# Sequence variants of a minibinder against Chlamydia trachomatis RecF

The target was the DNA replication and repair protein RecF from Chlamydia trachomatis serovar D.

Target sequence: MRVLSLFLKDFRNYTDLRLELGPEMNSIFGLNAQGKTNLLEALYILSLGRSFRTSRLTDAIRFGASHFFIEAVFSHKEVFHTLSIQVDKKGKKILFDGAPITKLSELVGLFPVILFSIKDIAIIEGSPSERRRFLDLLLAQASDKYTEHISLYHKALDQRNASIKAQNQKAISAWNSPLIAYGSLVAFLRNECTKKLNTIFQTLWDNTLKETLSLRYESSLITEESPTLNDIASNYYEQLRIANTKDLDLGYTMVGPHRDELLLTINDLPVAKFSSEGQKHSLLAVLRFAECVYLQEEFCIHPLLCMDDIHACLDQQRLDQLLQLSNSLGQVVTTSTICPDHRSTTSCIFHVTQAQVSLVAPQSL

Starting binder sequence: MSEEEREEYVYRLFKALRKAIATGKILDLVIEAYIILFEAGVDFENAEKIYKELKEVFKNYKGKDPEELYEETKKIFEKYA

Co-folded model of the target and the binder:
Amino acid sequence: MRVLSLFLKDFRNYTDLRLELGPEMNSIFGLNAQGKTNLLEALYILSLGRSFRTSRLTDAIRFGASHFFIEAVFSHKEVFHTLSIQVDKKGKKILFDGAPITKLSELVGLFPVILFSIKDIAIIEGSPSERRRFLDLLLAQASDKYTEHISLYHKALDQRNASIKAQNQKAISAWNSPLIAYGSLVAFLRNECTKKLNTIFQTLWDNTLKETLSLRYESSLITEESPTLNDIASNYYEQLRIANTKDLDLGYTMVGPHRDELLLTINDLPVAKFSSEGQKHSLLAVLRFAECVYLQEEFCIHPLLCMDDIHACLDQQRLDQLLQLSNSLGQVVTTSTICPDHRSTTSCIFHVTQAQVSLVAPQSL
Amino acid sequence: MSEEEREEYVYRLFKALRKAIATGKILDLVIEAYIILFEAGVDFENAEKIYKELKEVFKNYKGKDPEELYEETKKIFEKYA
Repeated sequence: MRVLSLFLKDFRNYTDLRLELGPEMNSIFGLNAQGKTNLLEALYILSLGRSFRTSRLTDAIRFGASHFFIEAVFSHKEVFHTLSIQVDKKGKKILFDGAPITKLSELVGLFPVILFSIKDIAIIEGSPSERRRFLDLLLAQASDKYTEHISLYHKALDQRNASIKAQNQKAISAWNSPLIAYGSLVAFLRNECTKKLNTIFQTLWDNTLKETLSLRYESSLITEESPTLNDIASNYYEQLRIANTKDLDLGYTMVGPHRDELLLTINDLPVAKFSSEGQKHSLLAVLRFAECVYLQEEFCIHPLLCMDDIHACLDQQRLDQLLQLSNSLGQVVTTSTICPDHRSTTSCIFHVTQAQVSLVAPQSL
Repeated sequence: MSEEEREEYVYRLFKALRKAIATGKILDLVIEAYIILFEAGVDFENAEKIYKELKEVFKNYKGKDPEELYEETKKIFEKYA
């Protein structure tokens, strides 16, 4: 994918903006609160149908306006596409090449964006659900069917839990089959994704230091390194059977992928406790690069990589290393308060002040 | 299951395979095939065998016409289901 242009109308502090992106590095600089992050938020909303800053898209409507409109023109394998989202008090309208999209599962994957931001710290320091959400979002961008599948699992889980609370063993047993079917595939896909992501991550991580960083999917359903789907399903069946009396006592289902964990370790120790803040940000940046490589190598998906506030998050050595790696990833957008010192003829540099965006000539850098 | 139900599951597998070939997205094939086969009452062991053969068709696809792809999908499904 290559993003050609972004159009914003009444979005955050932008009244009417058209931004034309370069094919490789796009560096956006300016003072805080001028509109840099708002540009990345618009791209992210186009990708996922939600904001990384608010649970309510109406919060992104410019003060005094009734709605916002955002649109991207992009190419995929030399085919041009248009994706737009309009949000008002009544809801949102999504158009892809002029055709309405009514399901979020139809949107995710059409305009793939990977975002690095300060909020990513929740992947390390947050609850297990944050790490499961990280995997689920990556898989959802790789497949529109994954979003539907995880929803079917949670529906079966909710029904089994309701049957447990009703003390209805016949209904509990009836829900075991769909729970095992959907849940075993979730655990299998998350485990396979984690193994590939870890291999890519090891390749990208600077190994000149004695640090060994790793990702590992941990599940009670997975007792061997390379389980088949049938192995996982057999384990799930057996563990549901053994746990049935305890589930009745507790009033909910104790076993399944909703309990699983993604482990992040440095030298075999938890990153959350045994890493500096600088190491955590470096790990998260490399993880976002690994997601881009994963999508590209496994699915031929070329996401736009967005990196918010890069000079505040990363030291210069790490930033230089990651920017050099980005040359192989395709299109990148970065934001910073610092004017970049890029010497590439294919780099675009934009200055943002008071929601005005201008292209900067290379020699004025 | 009826012949009409069997033909419906085969058609859905064919559509999933054809879509995955067109998009290059193997993960969509995994997910859709497994859902369809579960709904058809295929056990996990046979579902894995069907998926493995559909995966080989995906890998070796060289612009076969849709009728050949449908018949190949039908043969694979009927072999294990």

All structures and changes in binding described here were predicted by computation, and none was measured.

## The start of helix 2 and an outlying loop

Trial 1 mutated D to N at position 28, in the binder's second helix, and the variant was far superior to the starting design by the score. D28 had hydrogen-bonded to target S143, but its negative charge lay close to that of target D144. The neutral amide of N28 kept the bond to S143 and added bonds to D144 and the backbone of target K145. Binder K25 also gained a salt bridge with D144, while binder E32 lost its bridge with K145. Replacing repulsion with hydrogen bonding probably explained the gain, and this variant became the running best.

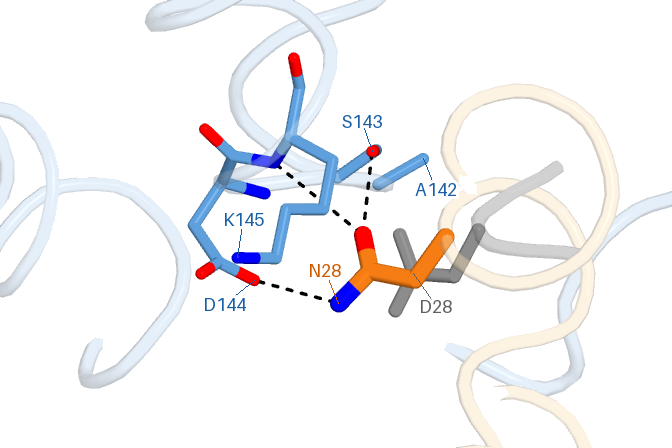
D to N at position 28, with the old side chain in gray, the new one in orange and target residues A142, S143, D144 and K145 in blue. In every panel, a dashed line is a polar contact in that particular model; only those that persist from model to model count as bonds in the text.

In trial 2, L to Y at position 27 proved far inferior to the running best. L27 had rested against target S143, L189 and F299, a largely nonpolar patch. The tyrosine variant could not be placed reliably on the target, so its contacts were unknown. A larger, rigid ring with a polar hydroxyl may have fitted poorly there, and leucine was retained.

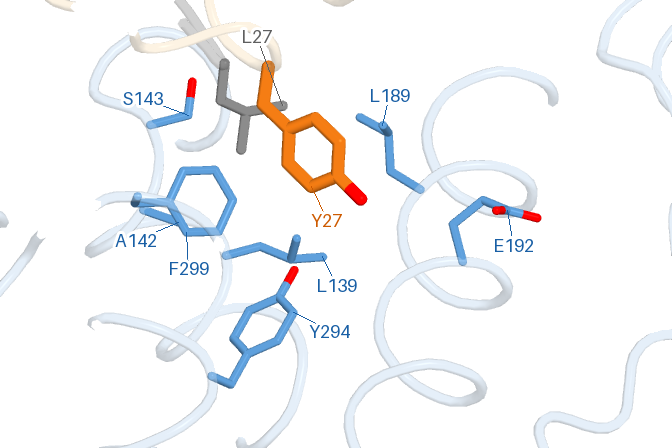
L to Y at position 27, shown with target residues including A142, S143, L189 and F299.

Trial 3 introduced D to S at position 65 and gave a design that was superior by the score. This position lay in a binder loop, where neither residue made lasting contact with the target. Elsewhere, binder F38 lost its contact with target S177, so the contacts did not explain the improvement. S65 was carried forward with N28.

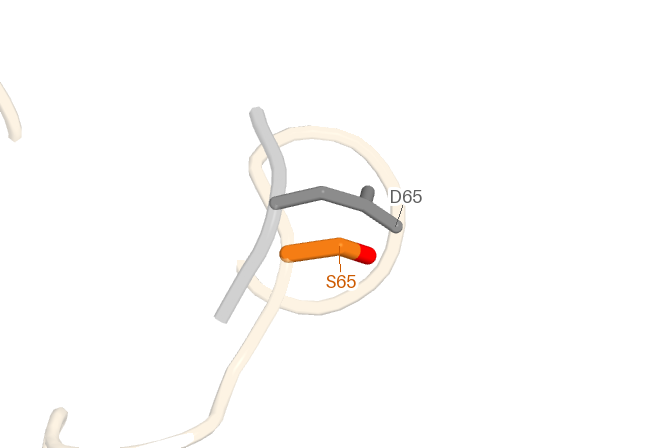
D to S at position 65, with no target residue near enough to be drawn.

## Helix 3 and the neighboring helices

Trial 4 combined K to R at position 19 with F to I at position 44, and the pair was superior to the running best. In helix 1, K19 had sat near the like-charged target K145, whereas R19, though still positive, had no persistent target contact. In helix 3, F44 had touched target I180, A181, N230 and A233. The smaller, branched I44 gave up I180 and A181 and reached the nonpolar target L229. Binder F38 also gained contact with target S177 and Y182, and binder E45 with N230. Less repulsion or a better fit could have contributed, but neither mutation was tested alone. Both entered the running best.

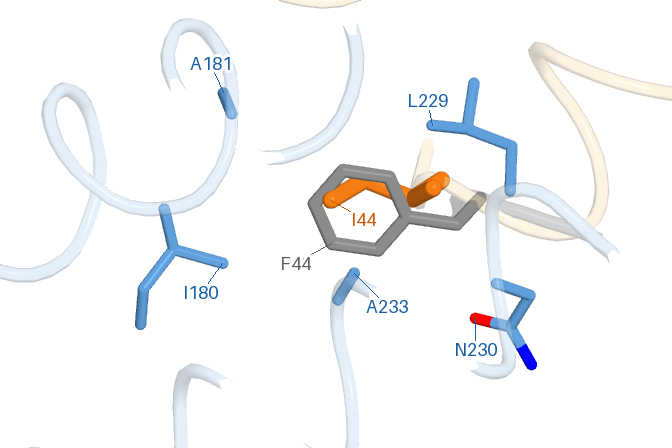
F to I at position 44, beside target I180, A181, L229, N230 and A233.

I to Y at position 44, in trial 5, left the design about level with the running best. Y44 kept the partners of I44 and extended to target A181, hydrogen-bonding to its backbone, while binder I31 gained contact with target L185. However, the contacts that binder F38 and E45 had gained in the previous trial disappeared. The gains and losses may have cancelled, and I44 stayed.

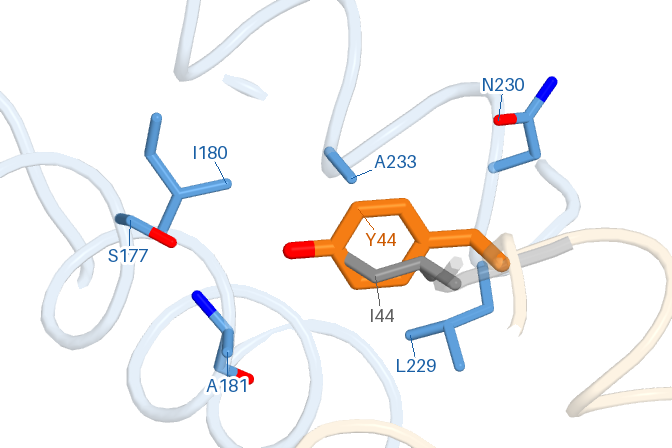
I to Y at position 44, with target S177, I180, A181, L229, N230 and A233.

Trial 6 paired I to H at position 35 with E to M at position 48, and by the score the result was far inferior. I35 had lain against target H149 and Y182; the more polar H35 still touched Y182 and hydrogen-bonded to H149. E48 had contacted target T228 and bonded to the backbone of target L229 and N230, whereas M48 merely touched L229. Binder F38 and I44 also lost some packing. A carboxylate accepts backbone hydrogen bonds much more readily than methionine does, which offered a plausible cause, although the effects of the two mutations could not be separated. Neither was kept.

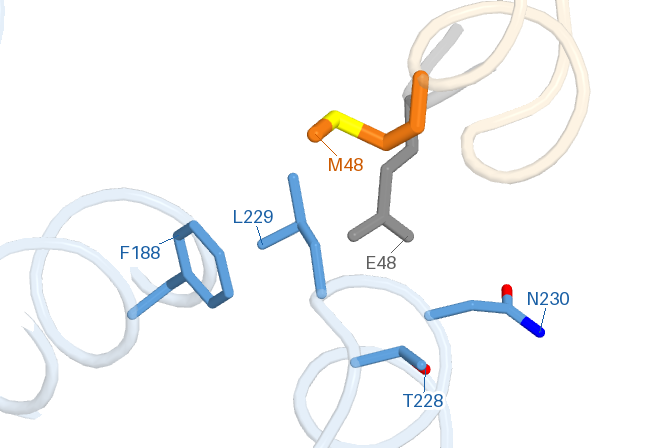
E to M at position 48, near target F188, T228, L229 and N230.

In trial 7, E to I at position 32 was inferior by a wide margin. E32, in helix 2, had lain against target K145, and no dependable binding arrangement emerged for the isoleucine variant. Even without a salt bridge, an acidic side chain may have suited the neighborhood of this lysine better than a branched hydrocarbon. The running best kept E32.

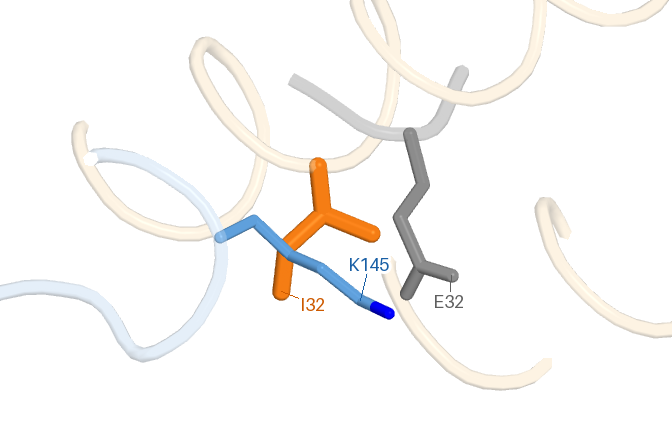
E to I at position 32, next to target K145.

Trial 8 tested I to M at position 44, which was inferior by the score. Methionine touched the same target residues as isoleucine, namely L229, N230 and A233. Elsewhere binder I31 gained target L185, but binder F38, E45 and E48 lost their packing against target Y182, N230 and T228, respectively. Because the bulkier tyrosine had been tolerated, size alone was an unlikely cause. The flexible methionine may have supported the surrounding contacts less well, and it was not adopted.

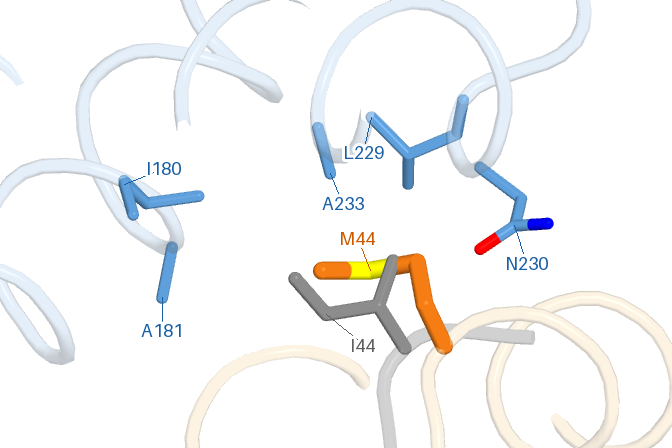
I to M at position 44, among target I180, A181, L229, N230 and A233.

Trial 9 made two mutations, N to V at position 28 and E to R at position 48, and yielded a far inferior design. The modelled complex was too uncertain for new contacts to be assigned. Valine could not have supplied the side-chain hydrogen bonds of N28 to target S143 and D144. Arginine, a positively charged donor, was likewise ill suited to replace E48 against the backbone of target L229 and N230. Either mutation or both could have been responsible, and the running best was unchanged.

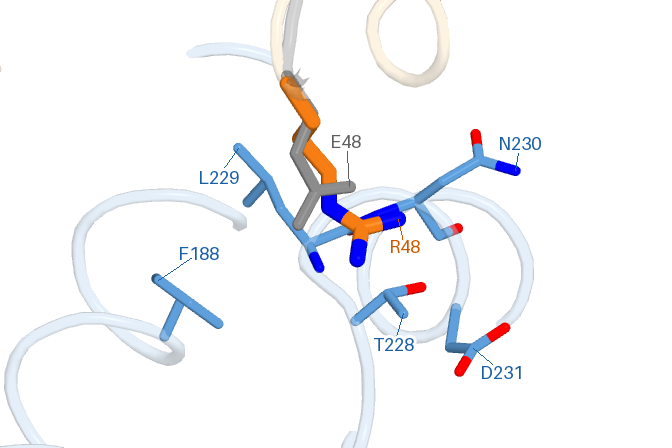
E to R at position 48, with the variant laid onto the earlier design's pose near target F188, T228, L229, N230 and D231.

With Y to I at position 51, trial 10 was essentially tied with the running best. Y51, in helix 3, had leaned on target L229, while the shorter I51 made no sustained target contact. The ring appeared dispensable, perhaps because binder Y34, I44 and E48 also covered L229. The mutation was not carried forward.

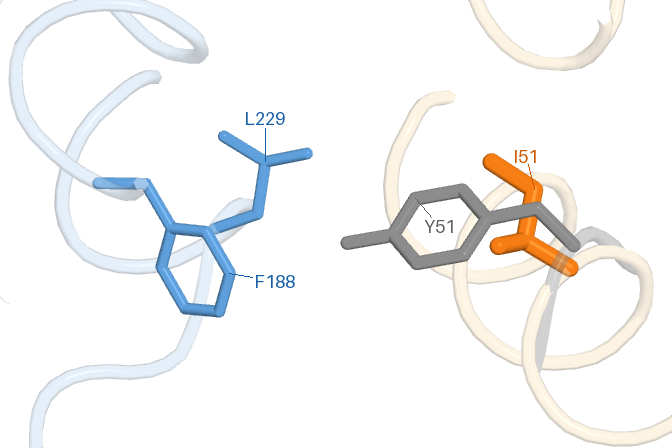
Y to I at position 51, with target F188 and L229.

## The central face of helix 2

Trial 11 changed I to M at position 31 and was far inferior by the score. I31 had nestled among target K145, Y146, H149 and L189. M31 kept these partners and added target L185, while binder E48 lost contact with target T228. These small differences did not account for so large a decline. The compact, branched isoleucine may have filled the site with less strain or less loss of flexibility, and it was retained.

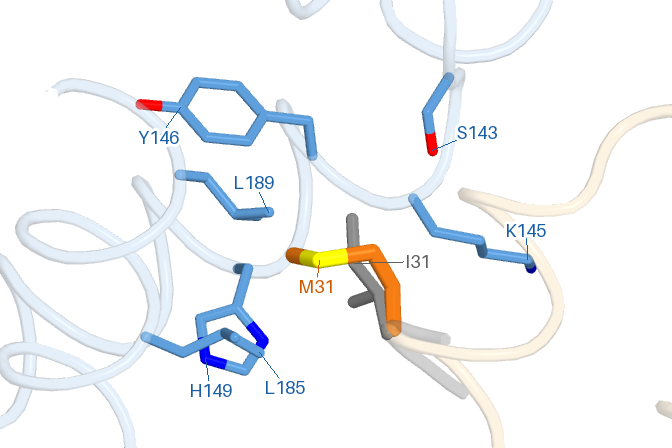
I to M at position 31, among target S143, K145, Y146, H149, L185 and L189.

In trial 12, N to D at position 28 restored the starting residue and was inferior to the running best. D28 still hydrogen-bonded to target S143, but it lost the bonds to target D144 and the K145 backbone and again placed a negative charge beside D144. The salt bridge from binder K25 to D144 also disappeared. Since the two side chains were nearly the same size, this result and trial 1 both pointed to charge and hydrogen-bond donation as the reasons for preferring N28, which stayed.

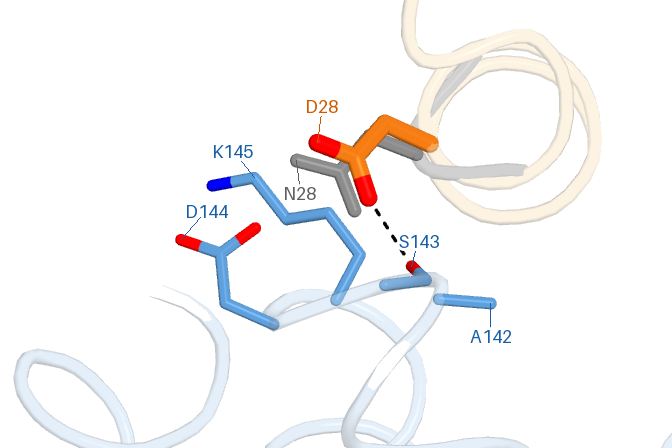
N to D at position 28, beside target A142, S143, D144 and K145.

Trial 13, I to F at position 35, produced a variant that was inferior by the score. The phenyl ring kept contact with target Y182 but exchanged target H149 for L152, while binder Y34 came into contact with H149. Although both side chains were hydrophobic, the smaller isoleucine may have fitted better between H149 and Y182. The mutation was not kept.

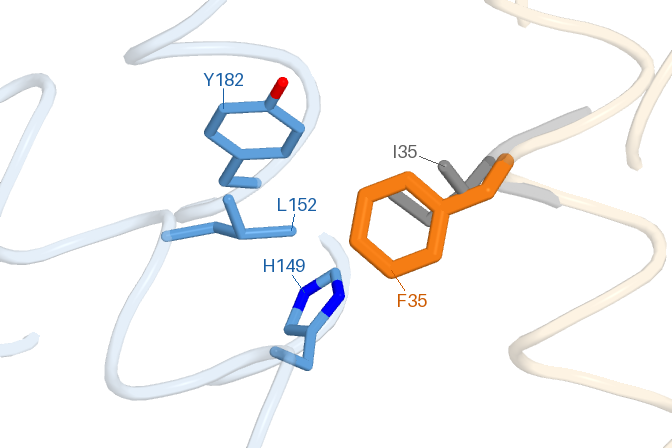
I to F at position 35, with target H149, L152 and Y182.

## The interface as a whole

The best design overall was that of trial 4, which was far superior to the start by the score and had a confidently predicted interface. It carried K to R at position 19, D to N at position 28, F to I at position 44 and D to S at position 65.

Final binder sequence: MSEEEREEYVYRLFKALRRAIATGKILNLVIEAYIILFEAGVDIENAEKIYKELKEVFKNYKGKSPEELYEETKKIFEKYA

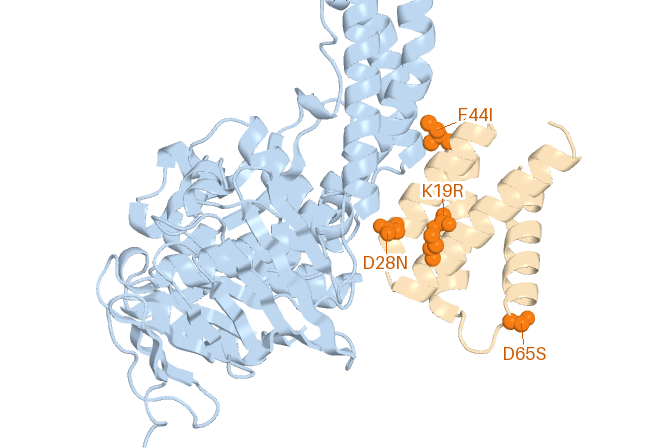
The whole final complex, with the target in pale blue, the binder in pale orange and the side chains that differ from the start as orange spheres.

The predictions favored a nonpolar face on binder helix 2, with leucine at position 27 against target L189 and F299 and isoleucines at positions 31 and 35 around target H149. Binder I26, Y34 and F38 extended this face but were not varied. Beside target S143, D144 and K145, the preference was for a neutral hydrogen-bonding amide at position 28 and glutamate at position 32, with binder K25 pairing with D144.

On helix 3, isoleucine and tyrosine served about equally at positions 44 and 51. A backbone hydrogen-bond acceptor appeared useful at position 48, although E48 was only mutated alongside other residues. The predictions argued against a negative charge at position 28, a larger aromatic ring at position 27 or 35, a nonpolar isoleucine at position 32, and methionine at position 31 or 44, even where it touched the same target residues.